Side-chain changes in an antibody Fv modelled against cyanobacterial thioredoxin

The starting design is an antibody Fv that finds no reliable position on its target, a cyanobacterial thioredoxin. All structures and binding effects here are predictions and may be mistaken.

Target: MVLSLNERSFKQEVLEATTPVLVNFWAPWCGICLLINPVLKGFEAEWGETVKIVGINADQTLKLASTYRIATLPTLILFDGGSIIHRIEGFQGRDDLTRELRSLLLTTQKSHSYSQLQPAINS

Starting design: VH: EVKLLESGGGLVKPGGSLKLSCTASGIKLLPQAMSWVRQIPEKRLEWVASINFLGNTYYPDSVAGRFTISRDNVRNILYLQMSSLRSEDTALYYCARIYFEDYWGQGTLVTVSS VL: DIVMTQAAFSNPVTLGTSASISCRSTKSVLNPFGIDNLYWYLQKPGQSPQLLIYQNNKLASGVPNRFSSSGSGTDFTLRISRVEAEDVGVYYCAQRKEGLSTFGGGTKLEIK

Backbone model:
Amino acid sequence: MVLSLNERSFKQEVLEATTPVLVNFWAPWCGICLLINPVLKGFEAEWGETVKIVGINADQTLKLASTYRIATLPTLILFDGGSIIHRIEGFQGRDDLTRELRSLLLTTQKSHSYSQLQPAINS
Amino acid sequence: EVKLLESGGGLVKPGGSLKLSCTASGIKLLPQAMSWVRQIPEKRLEWVASINFLGNTYYPDSVAGRFTISRDNVRNILYLQMSSLRSEDTALYYCARIYFEDYWGQGTLVTVSS
Amino acid sequence: DIVMTQAAFSNPVTLGTSASISCRSTKSVLNPFGIDNLYWYLQKPGQSPQLLIYQNNKLASGVPNRFSSSGSGTDFTLRISRVEAEDVGVYYCAQRKEGLSTFGGGTKLEIK
Repeated sequence: MVLSLNERSFKQEVLEATTPVLVNFWAPWCGICLLINPVLKGFEAEWGETVKIVGINADQTLKLASTYRIATLPTLILFDGGSIIHRIEGFQGRDDLTRELRSLLLTTQKSHSYSQLQPAINS
Repeated sequence: EVKLLESGGGLVKPGGSLKLSCTASGIKLLPQAMSWVRQIPEKRLEWVASINFLGNTYYPDSVAGRFTISRDNVRNILYLQMSSLRSEDTALYYCARIYFEDYWGQGTLVTVSS
Repeated sequence: DIVMTQAAFSNPVTLGTSASISCRSTKSVLNPFGIDNLYWYLQKPGQSPQLLIYQNNKLASGVPNRFSSSGSGTDFTLRISRVEAEDVGVYYCAQRKEGLSTFGGGTKLEIK
């Protein structure tokens, strides 16, 4: 379940969160934002106990959009401990986003012996 | 109950290398941001390495290029590889999860002496 | 690098009275959303540090509400009301930025 936030709840749910938070900046007029919902649901199903996922309507949170320099939609920002640790924007559709999220998860599993995991090619 | 247990400290000569381990139980290191912090007795705490959820690493200038933090999420172990050790690296080294609810180990002593 | 400065010793206090411990940073720790990334620790003799206060105004789990912190930006004060014998130790302030932590030199709380 993707929780939709406003400016007040952003501080509580993102900047004060005790887990990493993936923030999806979207807008109702953004067609691509709707197309990626299945990717976000899949990510939430796999990682939702480890990474909190929330949505922000950029049209209704202009201060947040300005503060984080949201120039295109959708933009996803990963926060950890109140700080930005990764930013995803400008991707080419659902498959590209899926690949980027999978790549992030592979780096979180890294050890001395890990050279890589094979990515899922089919979508 | 969360427990962090450091090991691998000891006596080493200047210029030598040492690898510290921290075994975590009661908490998974993924997705935690984890750190190493050192302390000479009765002196200030000094942060020396951090690793975040994505595996990005951070170091102060005093140890950059000489220390490497890493983790094994399968075995749930945090590491600190130390090289080119100097006498000023002598300290008690804590493994810590430094967040909004901290966990600290008991420390492992590293002594760098001729 | 940011520097956190504390006096090495507090003024000695009588049990049951208030104590104050100051911390100053060379750069503001206030973020654009009004959160000070300022943390307080207690290290009791022979123990690891324990978190007392996070983000300047939040008590860590299990910490009594007689501990509080005030200030913003670069100047902070930890207040301990009704000091008890168990409060003896060294108090550290710290700041966090993008996975980095910088600790003050510590202030030893002394009881008369």

Numbering runs sequentially along each chain. Binder residues are marked heavy or light, and all others are the target's. Each trial modifies the template, the best design so far, and is compared with it.

Trial 1 makes heavy F100K and heavy E101D in CDR-H3, where the original residues have no defined contacts. The predicted effect is to reduce binding. The variant also lacks a reliable pose, so contacts offer no explanation.

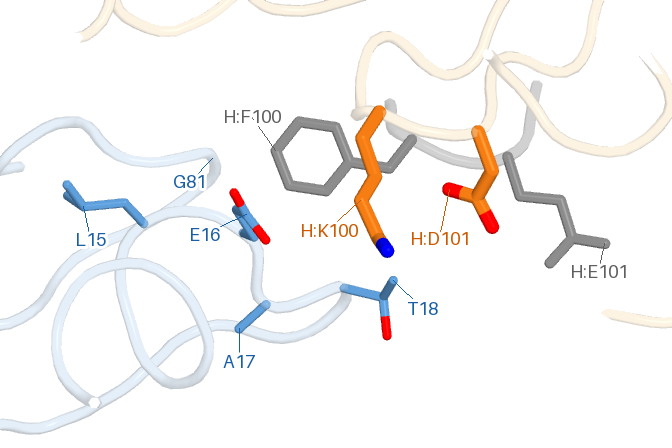
Heavy F100K and E101D with target L15, E16 and T18; in close-ups, old side chains are gray, new ones orange and target residues blue. Throughout, dashed lines are the polar contacts of just the one model drawn; the text follows the consensus of the predictions, so the two can differ.

Trial 2 replaces two phenylalanines, neither with known contacts, through heavy F100H and light F33D in CDR-L1. This variant is predicted to bind worse. Both sites become more polar, and the placement remains uncertain.

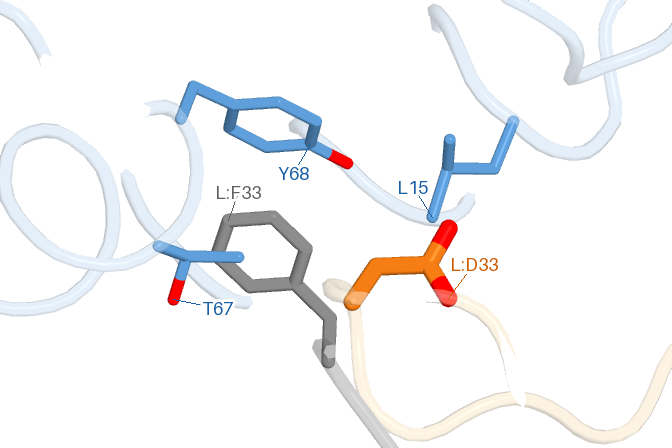
Light F33D with target L15, T67 and Y68, the old binder laid onto the new pose.

Trial 3 makes heavy L30F in CDR-H1 and heavy G55I in CDR-H2, again without established contacts. Relative to the template, the pair weakens the modelled interaction. The added hydrophobic bulk does not settle the binder on the target.

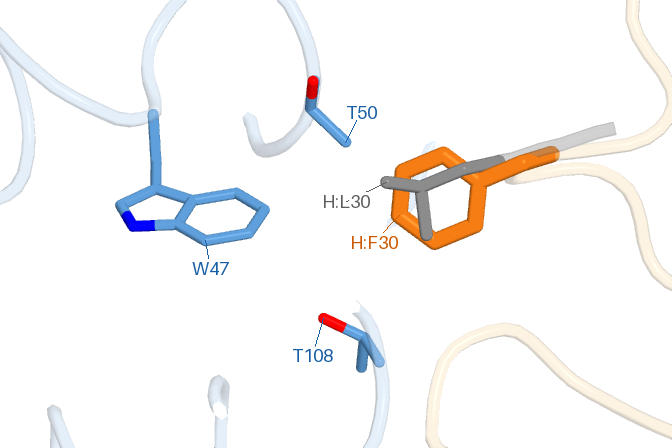
Heavy L30F with target W47, T50 and T108.

Trial 4 makes light E98D and light G99F, neighbors in CDR-L3 with no assigned contacts. Carrying these, the binder forms a much stronger predicted interaction and becomes the template. A defined pose emerges: light D98 hydrogen-bonds to S83, including through the backbone, and light F99 rests against D80, S83 and I85. A short polar side chain beside a broad ring plausibly anchors the loop at this target strand, although the two contributions cannot be separated.

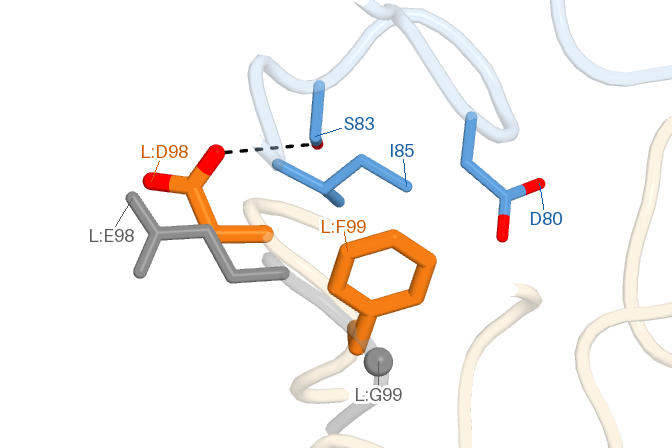
Light G99F and E98D with target D80, S83 and I85.

Trial 5 makes heavy L54F and light F33K. Heavy L54, in CDR-H2, lies against L78, I85, H86 and L104, while light F33 contacts F10, L15, K63, L64, T67 and Y68. Were the binder to take on both changes, the expected result would be a large loss of binding. The pose is no longer reliable. The ring may crowd the leucine's site, or the lysine may sit poorly near K63.

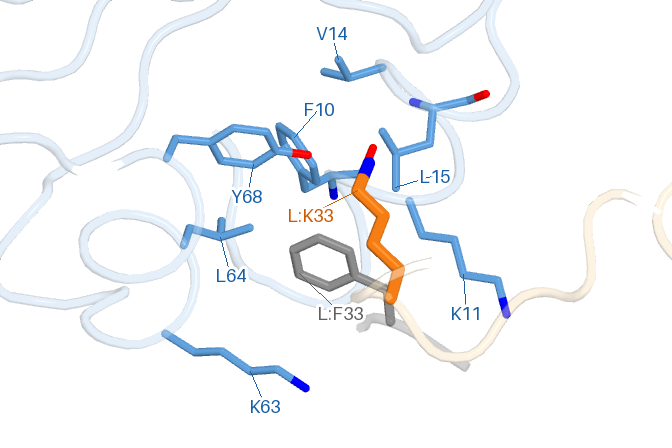
Light F33K with target F10, L15, K63 and Y68, the variant laid onto the earlier design's pose.

Trial 6 makes heavy A33M and heavy Y99G. Heavy A33, in CDR-H1, only grazes D80, whereas heavy Y99, in CDR-H3, contacts T18 and G81 and hydrogen-bonds to D80. The computed verdict is sharply reduced binding. No dependable pose remains. Glycine removes the packing surface and may loosen the loop, while methionine may not fit near D80.

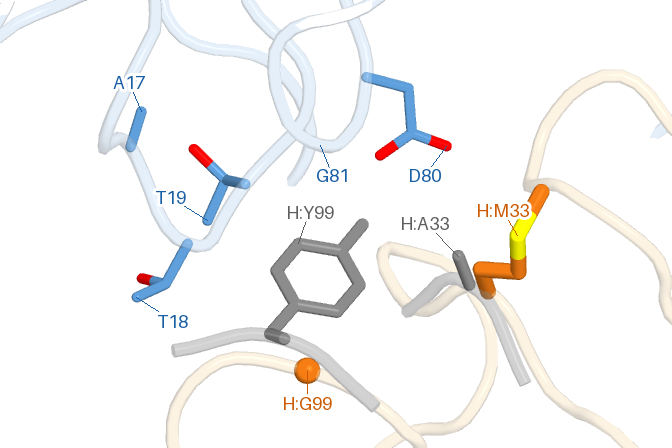
Heavy Y99G and A33M with target T18, D80 and G81.

Trial 7 makes heavy Y99R and light D98E, replacing the tyrosine bonded to D80 and the aspartate bonded to S83. The predicted effect is to reduce binding greatly. The placement again becomes uncertain, even though arginine could in principle pair with D80. It may pack poorly by T18, or glutamate's extra carbon may spoil the bonding to S83.

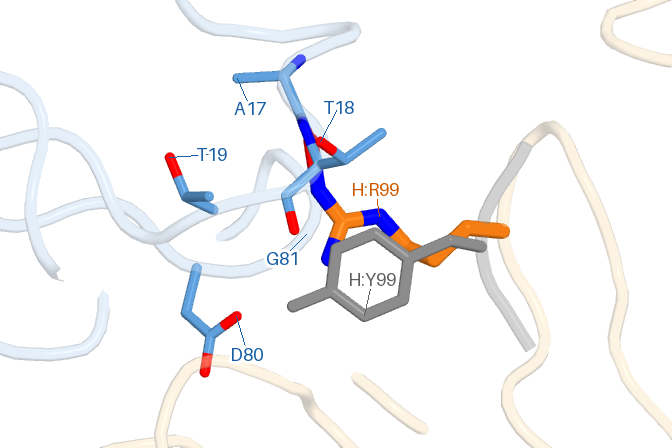
Heavy Y99R with target T18, D80 and G81.

Trial 8 makes heavy Y99L alone, at the same position beside T18, D80 and G81. This variant is predicted to bind better and is carried forward. Leucine keeps only the T18 contact. Elsewhere, light F33 gains a backbone hydrogen bond to K11, light I35 loses its K11 contact, and light D98 loses its backbone bond to S83. The tyrosine's bond to D80 is thus dispensable, and a compact nonpolar side chain may simply fit better against T18.

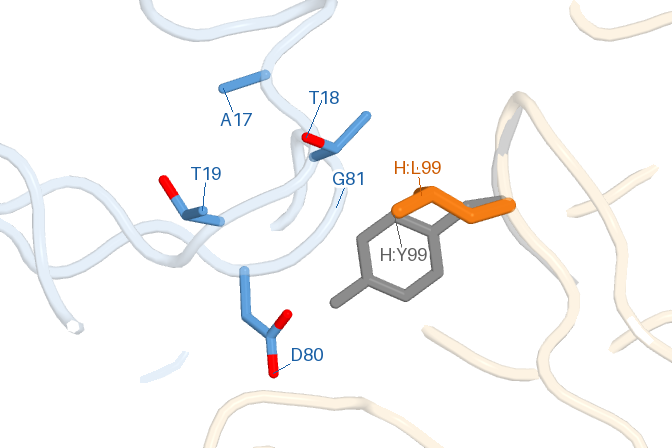
Heavy Y99L with target T18, D80 and G81.

Trial 9 makes heavy G55Y and light F33D. Heavy G55 has no lasting contact, while light F33 lies against F10, K11, L15, K63, L64, T67 and Y68, with its backbone bond to K11. Relative to the template, the pair strengthens the modelled interaction, and both changes are kept. Heavy Y55 reaches T107, T108 and K110 and hydrogen-bonds to the K110 backbone. Light D33 touches only L15; heavy N52 also loses its I85 contact, and heavy F53 its backbone bond to D80. The new packing at the end of the target helix may outweigh these losses, and aspartate may suit the nearby lysines, but neither change is isolated.

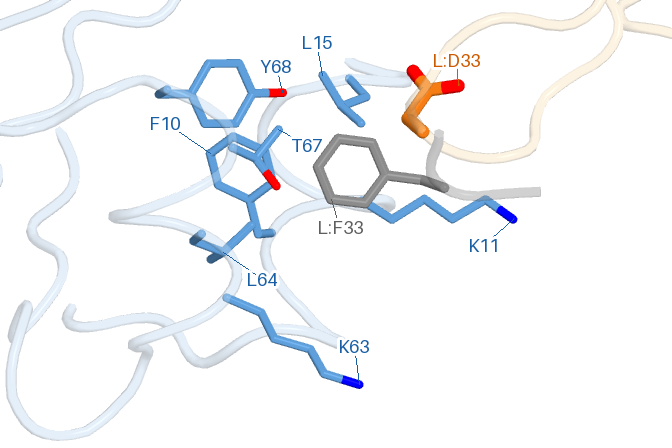
Light F33D with target F10, K11, L15, K63 and Y68.

Trial 10 makes heavy F53W and light K58R. Heavy F53, in CDR-H2, sits among P20, V51, L78, I85 and T108, and light K58, in CDR-L2, forms a salt bridge with E16. Carrying these, the binder forms a much weaker predicted interaction. It has no trustworthy pose. Since arginine preserves the charge, tryptophan overfilling the hydrophobic site is the likelier, though unproven, cause.

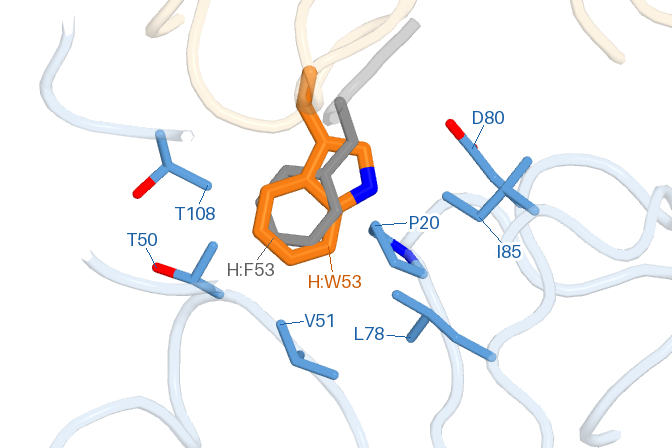
Heavy F53W with target P20, V51, L78, I85 and T108.

Trial 11 makes heavy F100K and light I35V. Heavy F100 rests on E16, and light I35, in CDR-L1, is back in contact with K11 in this template. Were the binder to adopt both, the expected result would be a large loss of binding. Heavy K100 touches T18 and hydrogen-bonds to the E16 backbone, without forming a salt bridge. Light V35 scarcely reaches K11, and heavy F53 regains its backbone bond to D80. The new bonds may not repay the lost nonpolar packing and the cost of drawing a charge out of water.

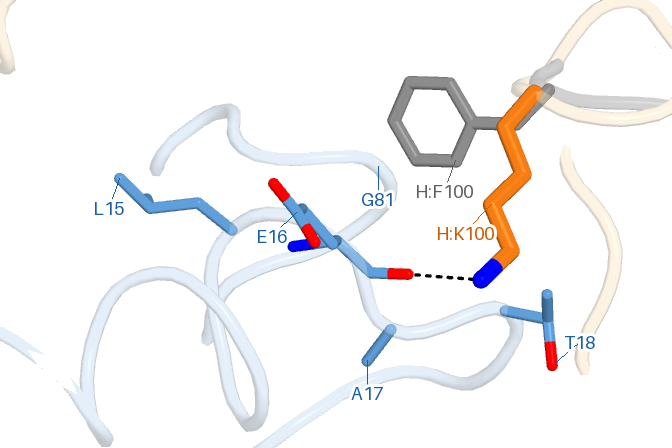
Heavy F100K with target L15, E16 and T18.

Trial 12 makes heavy K28T, at a CDR-H1 position without persistent target contact. The computed verdict is greatly reduced binding. Threonine makes no lasting contact either, and light D98 even recovers its backbone bond to S83. The contacts do not explain the loss, which might arise through loop shape or overall charge.

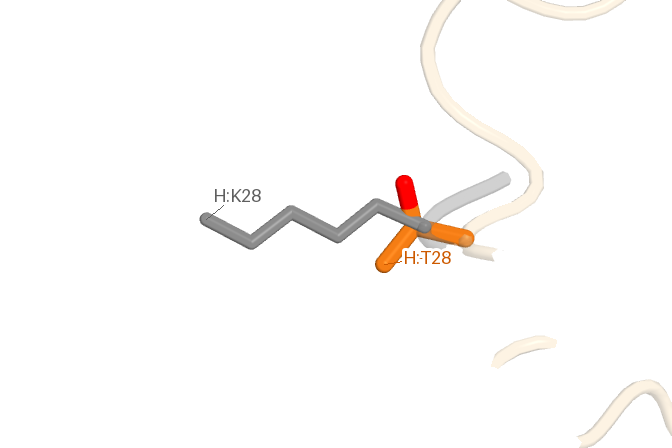
Heavy K28T, with no target residue close enough to be drawn.

Trial 13 makes heavy Y55G and heavy F100K, replacing the tyrosine on T107, T108 and K110 and the phenylalanine on E16. The predicted effect is to reduce binding. The pose shifts and heavy G55 holds no contact, while heavy K100 and F53 make the same new contacts as in trial 11. Losing two aromatic surfaces is a plausible cause, with the share of each unknown.

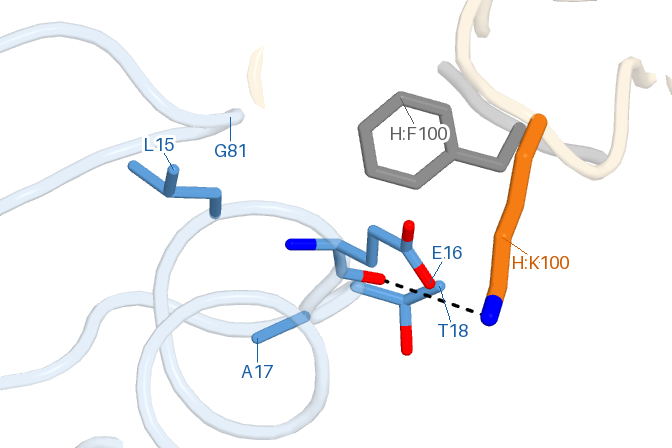
Heavy F100K with target L15, E16 and T18.

Trial 14 makes heavy E101D and light I35V. Heavy E101 has no stable contact, and light I35 leans on K11. This variant is predicted to bind about the same, and the template stays. Heavy D101 remains free of the target, and light V35 only brushes K11. That contact appears to matter little, which points to heavy F100K as the main liability in trial 11.

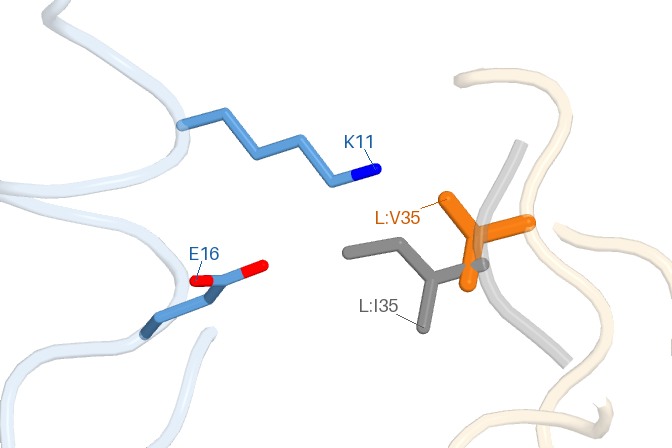
Light I35V with target K11 and E16.

Trial 15 makes heavy P31L, replacing a CDR-H1 proline that sits against P20 and T50. Relative to the template, this makes the modelled interaction far weaker. The binder loses its defined pose. Proline probably provides both a close fit and a backbone restraint that the larger, more flexible leucine cannot.

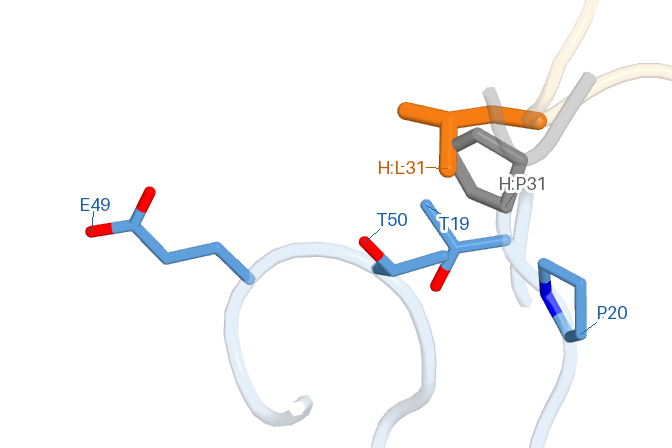
Heavy P31L with target P20, E49 and T50.

Trial 16 makes heavy F53M and light K58N, replacing the ring among P20, V51, L78, I85 and T108 and the lysine paired with E16. Carrying these, the binder forms a stronger predicted interaction and becomes the template. Heavy M53 keeps all of the ring's contacts except L78, while light N58 has no steady partner. Heavy F100 gains G81, and heavy Y55 loses its bond to the K110 backbone. Flexible methionine may fit the hydrophobic site more easily, though it is not tested alone. The salt bridge is not essential in this combination.

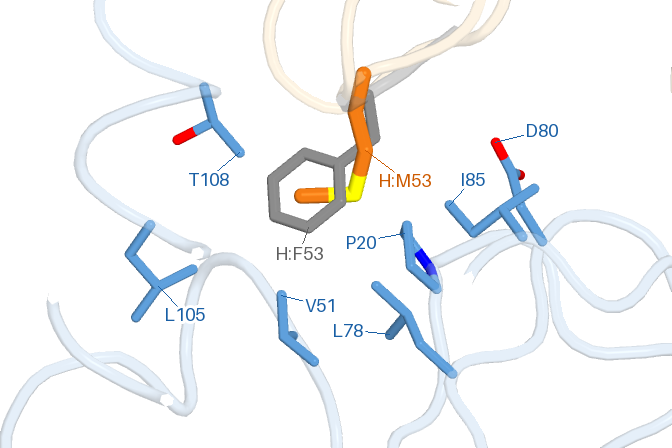
Heavy F53M with target P20, V51, L78, I85 and T108.

The best design overall is that of trial 16, carrying heavy F53M, G55Y and Y99L and light F33D, K58N, E98D and G99F. It has a confidently modelled interface and is predicted to bind far better than the start.

Final design: VH: EVKLLESGGGLVKPGGSLKLSCTASGIKLLPQAMSWVRQIPEKRLEWVASINMLYNTYYPDSVAGRFTISRDNVRNILYLQMSSLRSEDTALYYCARILFEDYWGQGTLVTVSS VL: DIVMTQAAFSNPVTLGTSASISCRSTKSVLNPDGIDNLYWYLQKPGQSPQLLIYQNNNLASGVPNRFSSSGSGTDFTLRISRVEAEDVGVYYCAQRKDFLSTFGGGTKLEIK

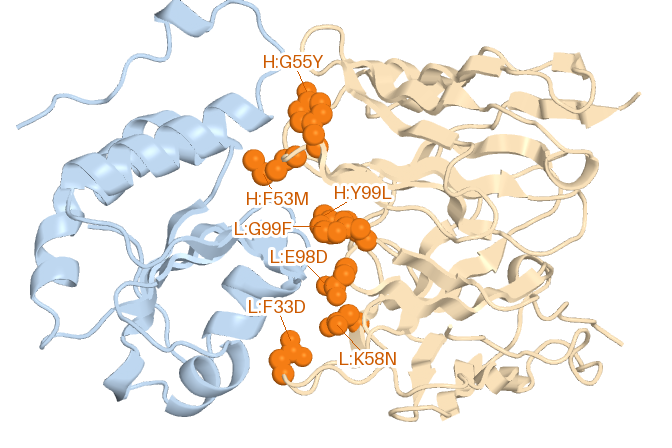
The final complex, with the target pale blue, the binder pale orange and side chains that differ from the start as orange spheres.

Against this target, the predictions favor closely fitted nonpolar packing supported by a few hydrogen bonds. In CDR-L3, they favor light D98 bonding to S83 together with an aromatic light F99 over D80, S83 and I85. In CDR-H2, flexible heavy M53 covers P20, V51, I85 and T108, aliphatic heavy L54 meets I85, H86 and L104, and aromatic heavy Y55 lies on T107 and T108. Heavy L30 and P31 flank this patch at T50, and framework heavy N73 bonds to the T108 backbone. CDR-H3 is best served by compact heavy L99 on T18 and aromatic heavy F100 against L15, E16 and G81.

The clearest changes to avoid are heavy P31L and heavy K28T, each predicted to be very costly alone. On the evidence of paired changes, the predictions also disfavor larger rings at heavy 53 and 54, glycine or arginine at heavy 99, and lysine at heavy 100. Extra hydrogen bonds are not in themselves a sign of better predicted binding here.